User: A leucine on the helical face of a pectinesterase inhibitor domain-containing protein from Quercus sits among several side chains of a 92-residue minibinder. What does this site want from a binder?

Target: MAFKDYTSFSYVILATAVILFAGPAHARICDNAPNKLVCESVVNHRTDPRDGEVASMHKLVAETKTGKVVARKFDKSLGIVQCINEFNGAIEDAKNALKSLSNNDLSALKNFITAARHNFDICNKGFQGYNETNPITKTTKHLDDIASVGFYLADLIKL

Starting binder: MSEDEILKENIMNEMEFYSGFLDILFEILMKNIDDDDDQKEDVKAAFEFFKEIYEKAKKADNVDELKYYAKVMLRLLLVFIRRVKRLIRKKK

Model: That leucine is target L78, met by binder helices 2 and 3. The site also holds the target's basic K68 and R72 and acidic E86, E92 and D93. Every structure and binding effect here is computed, not measured. Each variant is compared with the template, the best design so far.

User: What does E52D+R82Y do to the starting binder?

Model: Binder E52, on helix 2, grazes target K76, while R82, on helix 3, forms a salt bridge with target E86 and rests against I122. The variant ranks worse. D52 has no lasting contact, and Y82 only brushes target N119. Losing the salt bridge may be the cost, though the edits are not tested separately.

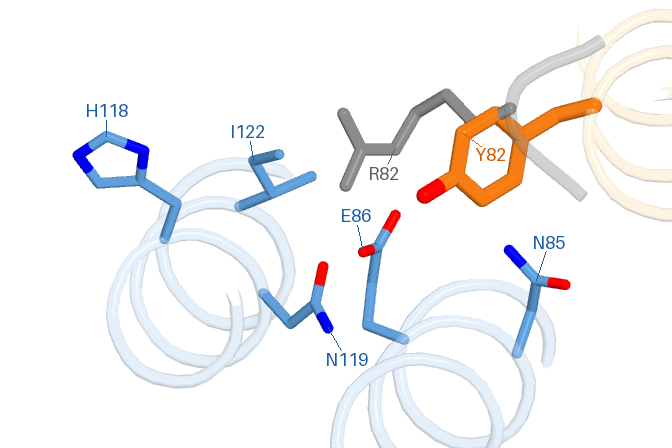
R82Y near target E86, N119 and I122, with the old side chain gray, the new one orange and target residues blue. Each close-up shows one of several predicted models, with close polar atoms joined by dashes; the text follows the consensus of the predictions, so the two can differ.

User: What about Y68W?

Model: Binder Y68, on helix 3, lies against target Y130, a loop residue. Tryptophan underperforms in silico. It still meets Y130, so the contacts don't explain the drop; the larger ring may fit less comfortably.

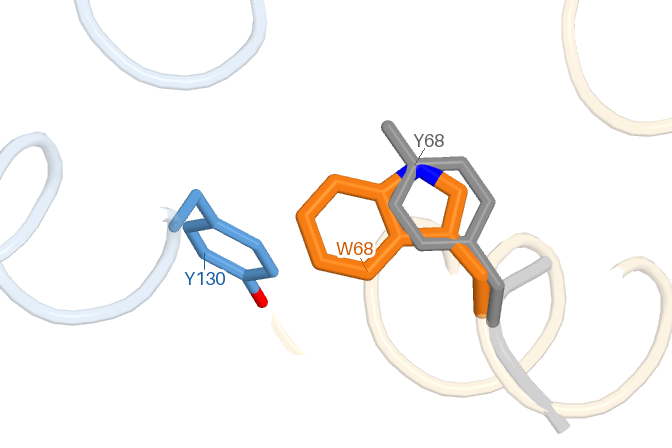
Y68W beside target Y130.

User: And A46R+V79A?

Model: Binder A46, on helix 2, lightly touches target V81 and N85, and V79, on helix 3, sits against target Q82 and N85. This pair ranks far worse, and the binder can no longer be placed reliably. Arginine may crowd a tight space while alanine removes packing, but either edit could be responsible.

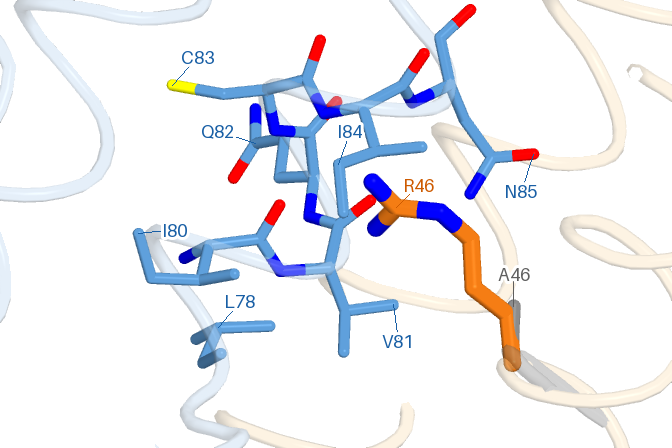
A46R laid onto the template's pose, near target V81, I84 and N85.

User: What happens with R86A?

Model: Binder R86, on helix 3, lies over target G89, forms a salt bridge with D93 and hydrogen-bonds to N119. The ranking is essentially unchanged. Alanine makes no stable contact, which suggests that arginine's interactions bring little net gain, perhaps because fixing a long, charged side chain in place has its own cost.

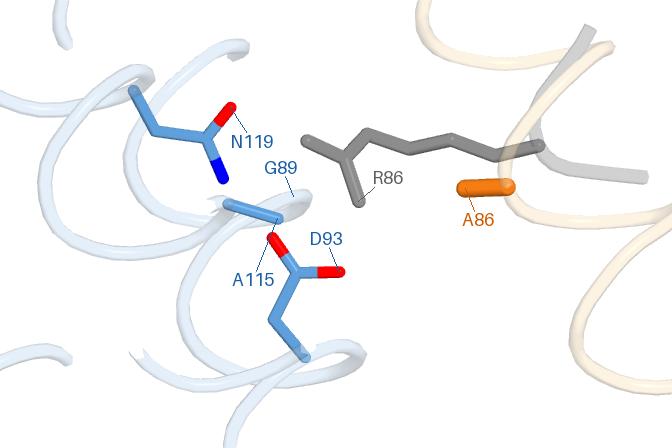
R86A with target G89, D93 and N119.

User: How does V79L fare?

Model: Binder V79 touches target Q82 and N85 in the middle of the site. With leucine, the design is predicted to bind more tightly and becomes the template. L79 leans on target N85, and the salt bridge to target E92 passes from binder K90 to R86. The longer nonpolar side chain may fill the space between the helices better.

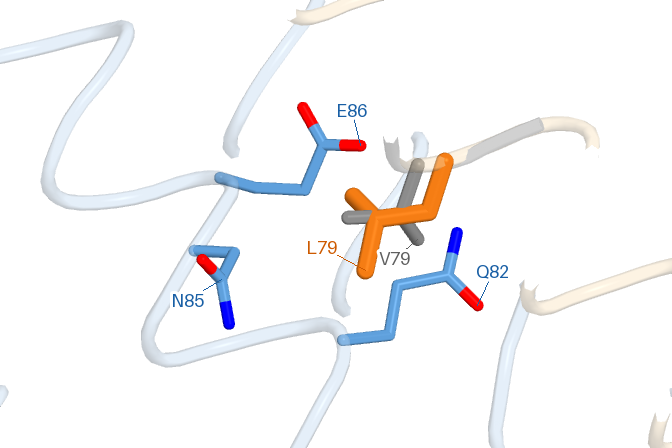
V79L against target Q82, N85 and E86.

User: What does R75Q do?

Model: In this template, binder R75 on helix 3 rests on target L78. The variant ranks about the same and is not kept. Glutamine touches target L78 and Y130, binder L76 and L79 reach target V81, and L79 also meets Q82. The added contacts bring no evident benefit, and the positive charge seems dispensable.

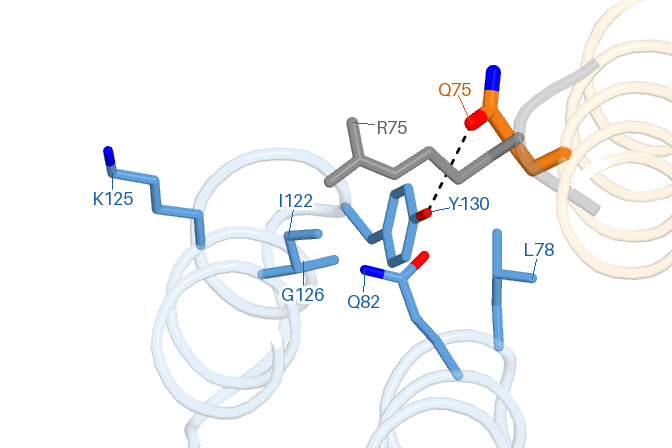
R75Q near target L78, Q82 and Y130.

User: And reversing a charge with R83E?

Model: Binder R83, on helix 3, forms a salt bridge with target E92. The reversal is predicted to bind more weakly. E83 settles against target N85, and binder R86 also loses its bridge to E92. Binder R75, L76 and L79 gain contacts, but these probably cannot offset placing an acid near an acidic patch.

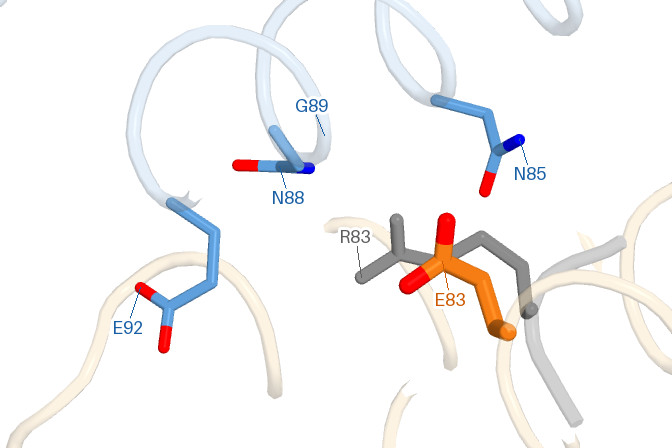
R83E with target N85, N88, G89 and E92.

User: What comes of F49V+I53V?

Model: Both sit on binder helix 2. F49 spreads across target K76, S77, L78 and V81, while I53 has no consistent contact. The pair outperforms the template in silico and is carried forward. V49 keeps target L78 and V81, and V53 just reaches L78.

Elsewhere, binder D38 gains a salt bridge to target R72, binder Y68 a hydrogen bond to the target Y130 backbone, and binder R89 a contact with target F112. Binder R75 and L76 ease off L78, and R83 lets go of target E92. Smaller side chains may let the helices settle differently, though neither edit can take the credit alone.

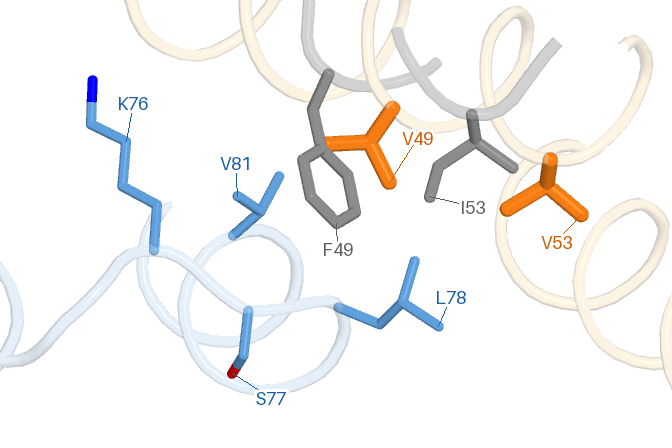
F49V+I53V beside target K76, S77, L78 and V81.

User: What about V49H at that same position?

Model: Binder V49 nestles against target L78 and V81. Histidine ranks far worse, and no dependable binding arrangement emerges. Since phenylalanine and valine are both accommodated, the likely problem is a polar ring on a hydrophobic patch.

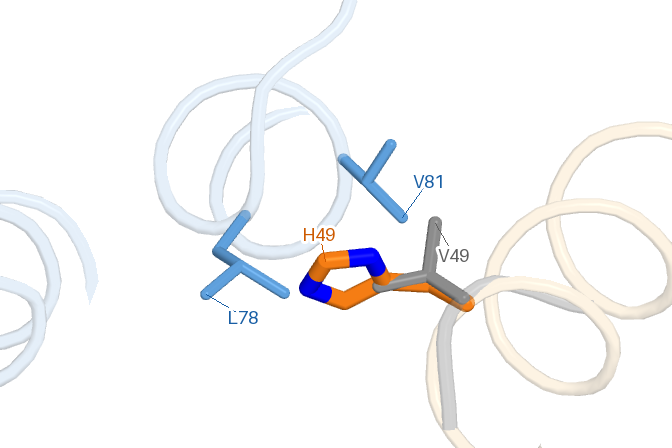
V49H laid onto the template's pose, by target L78 and V81.

User: How does K56E turn out?

Model: Binder K56, on helix 2, has no persistent contact with the target. The variant underperforms by a wide margin in silico. E56 has none either, so contacts don't explain the result. Longer-range electrostatics or an effect on the binder's own fold is possible.

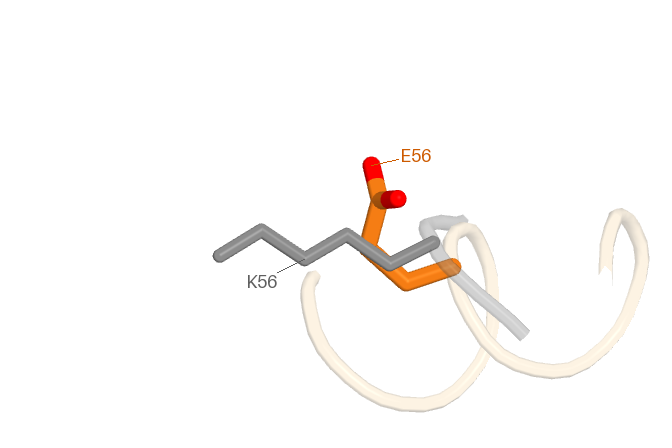
K56E, with no target residue close enough to be drawn.

User: And R89T?

Model: Binder R89, near the end of helix 3, lies against target F112. Threonine ranks about level, so the template stays. It also touches F112, suggesting that this contact needs neither arginine's length nor its charge.

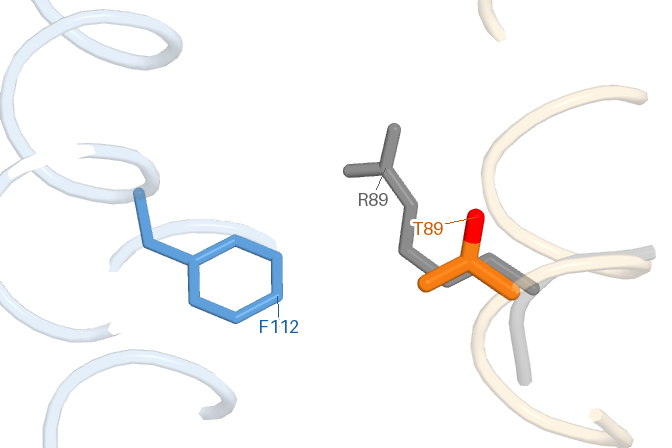
R89T beside target F112.

User: What does D42Y change?

Model: Binder D42, on helix 2, forms salt bridges with target K68 and R72, touches I84, hydrogen-bonds to N88 and has a backbone hydrogen bond with N85. Predicted binding is weaker with tyrosine. The ring lies against target R72, K76 and I84, and the N85 bond survives, but the salt bridges and the N88 bond go.

Binder D37 and E41 pick up bridges to target K68 and K76, while binder Y68 and K90 lose their bonds to target Y130 and E92. A compact acid apparently suits this basic patch better than an aromatic ring.

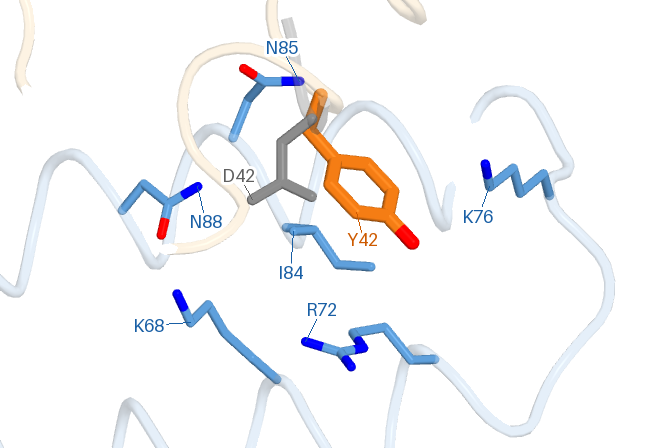
D42Y among target K68, R72, K76, I84, N85 and N88.

User: What about D38E, one turn away?

Model: Binder D38 also pairs with target K68 and R72. The edit makes no clear difference to the ranking and is left out. Glutamate keeps the same salt bridges, so side-chain length seems to matter little here.

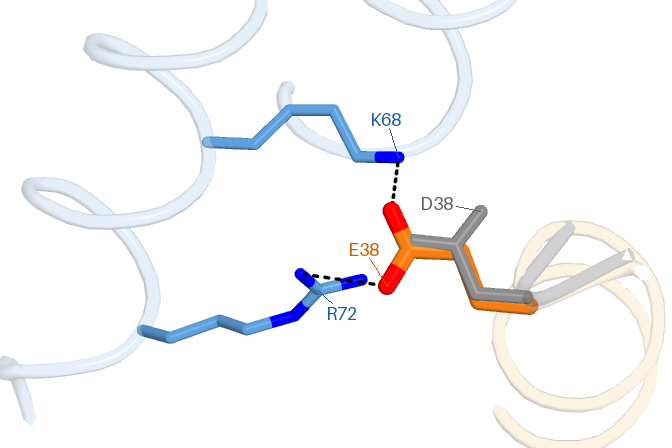
D38E facing target K68 and R72.

User: How does V72G do?

Model: Binder V72, on helix 3, contacts target L78 and Y130. Glycine ranks on a par with it and is not adopted. G72 only skims those residues, while binder A45, A46 and V53 gain packing on target K76, V81 and L78. Binder R86 loses target N119, and R89 loses target F112. Gains along helix 2 may balance losses along helix 3.

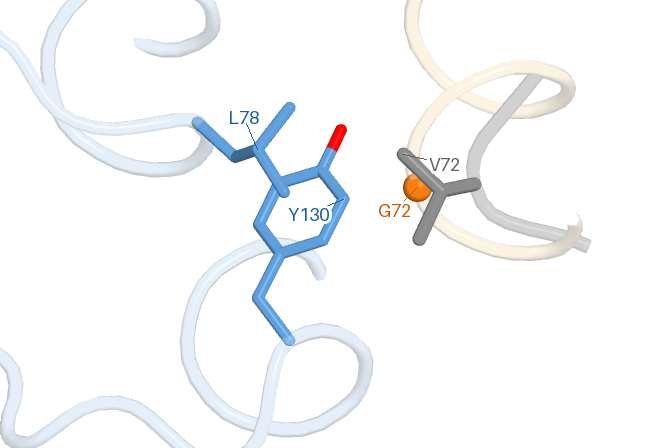
V72G near target L78 and Y130.

User: And L76I+K90V?

Model: On binder helix 3, L76 grazes target L78 and Y130, and K90 has a salt bridge to target E92 in this template. Predicted binding is about the same, and neither edit is kept. I76 brushes Y130, V90 brushes target N96, and binder Y68 loses its hydrogen bond to the Y130 backbone. Binder R83 takes up a bridge to E92, which may compensate.

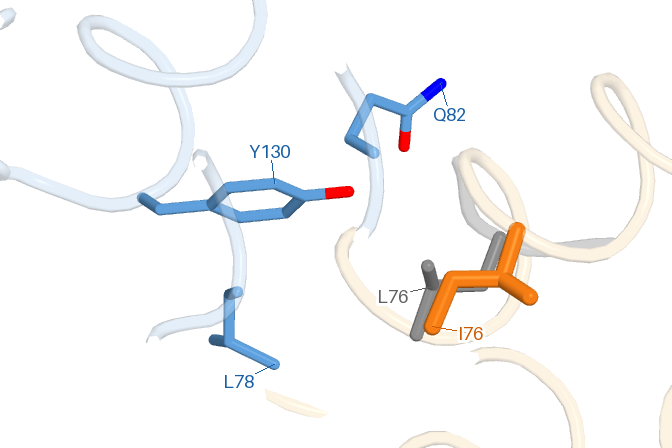
L76I with target L78, Q82 and Y130.

User: What happens with R86Q?

Model: Binder R86 lies against target G89 and E92, bridges to D93 and hydrogen-bonds to N119. Glutamine ranks better, and this variant becomes the template. Q86 keeps the packing and hydrogen-bonds to D93 and the G89 backbone. Binder E48 gains a bridge to target K76 and binder R83 settles on target N88 and G89, while binder R82 leaves target I122.

Since alanine merely matches arginine in an earlier template, removing the charge is probably not enough. The gain may come from a shorter polar side chain reaching the backbone that glycine leaves exposed.

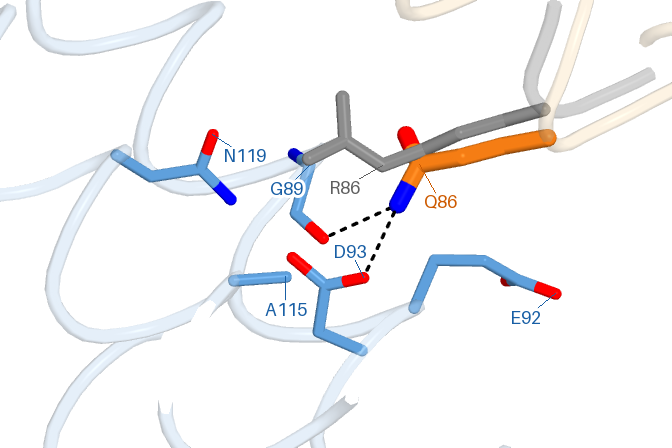
R86Q with target G89, E92, D93 and N119.

User: Which design is best overall?

Model: The one carrying F49V+I53V+V79L+R86Q. It ranks far better than the start, and its interface is predicted with confidence.

Final binder: MSEDEILKENIMNEMEFYSGFLDILFEILMKNIDDDDDQKEDVKAAFEVFKEVYEKAKKADNVDELKYYAKVMLRLLLLFIRRVKQLIRKKK

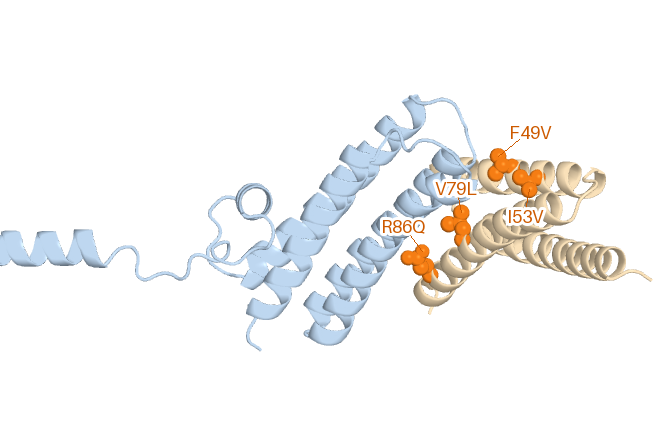
The whole final complex, with the target pale blue, the binder pale orange and the side chains of F49V+I53V+V79L+R86Q as orange spheres.

User: So what does this target want from a binder?

Model: On binder helix 2, the predictions favor acids facing target K68 and R72: aspartate at 42, and either aspartate or glutamate at 38. They also favor small hydrophobic side chains at 49 and 53, tested together, over the target's L78 and V81 patch. Binder E48 adds a salt bridge to target K76.

On helix 3, they favor leucine at 79 against target N85 and glutamine at 86 by target G89 and D93. Arginine looks worth keeping at 82, opposite target E86, and at 83. Binder positions 72, 75, 76, 89 and 90 tolerate the edits tried.

The predictions argue against histidine at binder position 49, tyrosine at 42, tryptophan at 68 and glutamate at 56 or 83. They also disfavor E52D+R82Y and, much more strongly, A46R+V79A, which puts a bulky charge at the center of the interface while trimming its packing.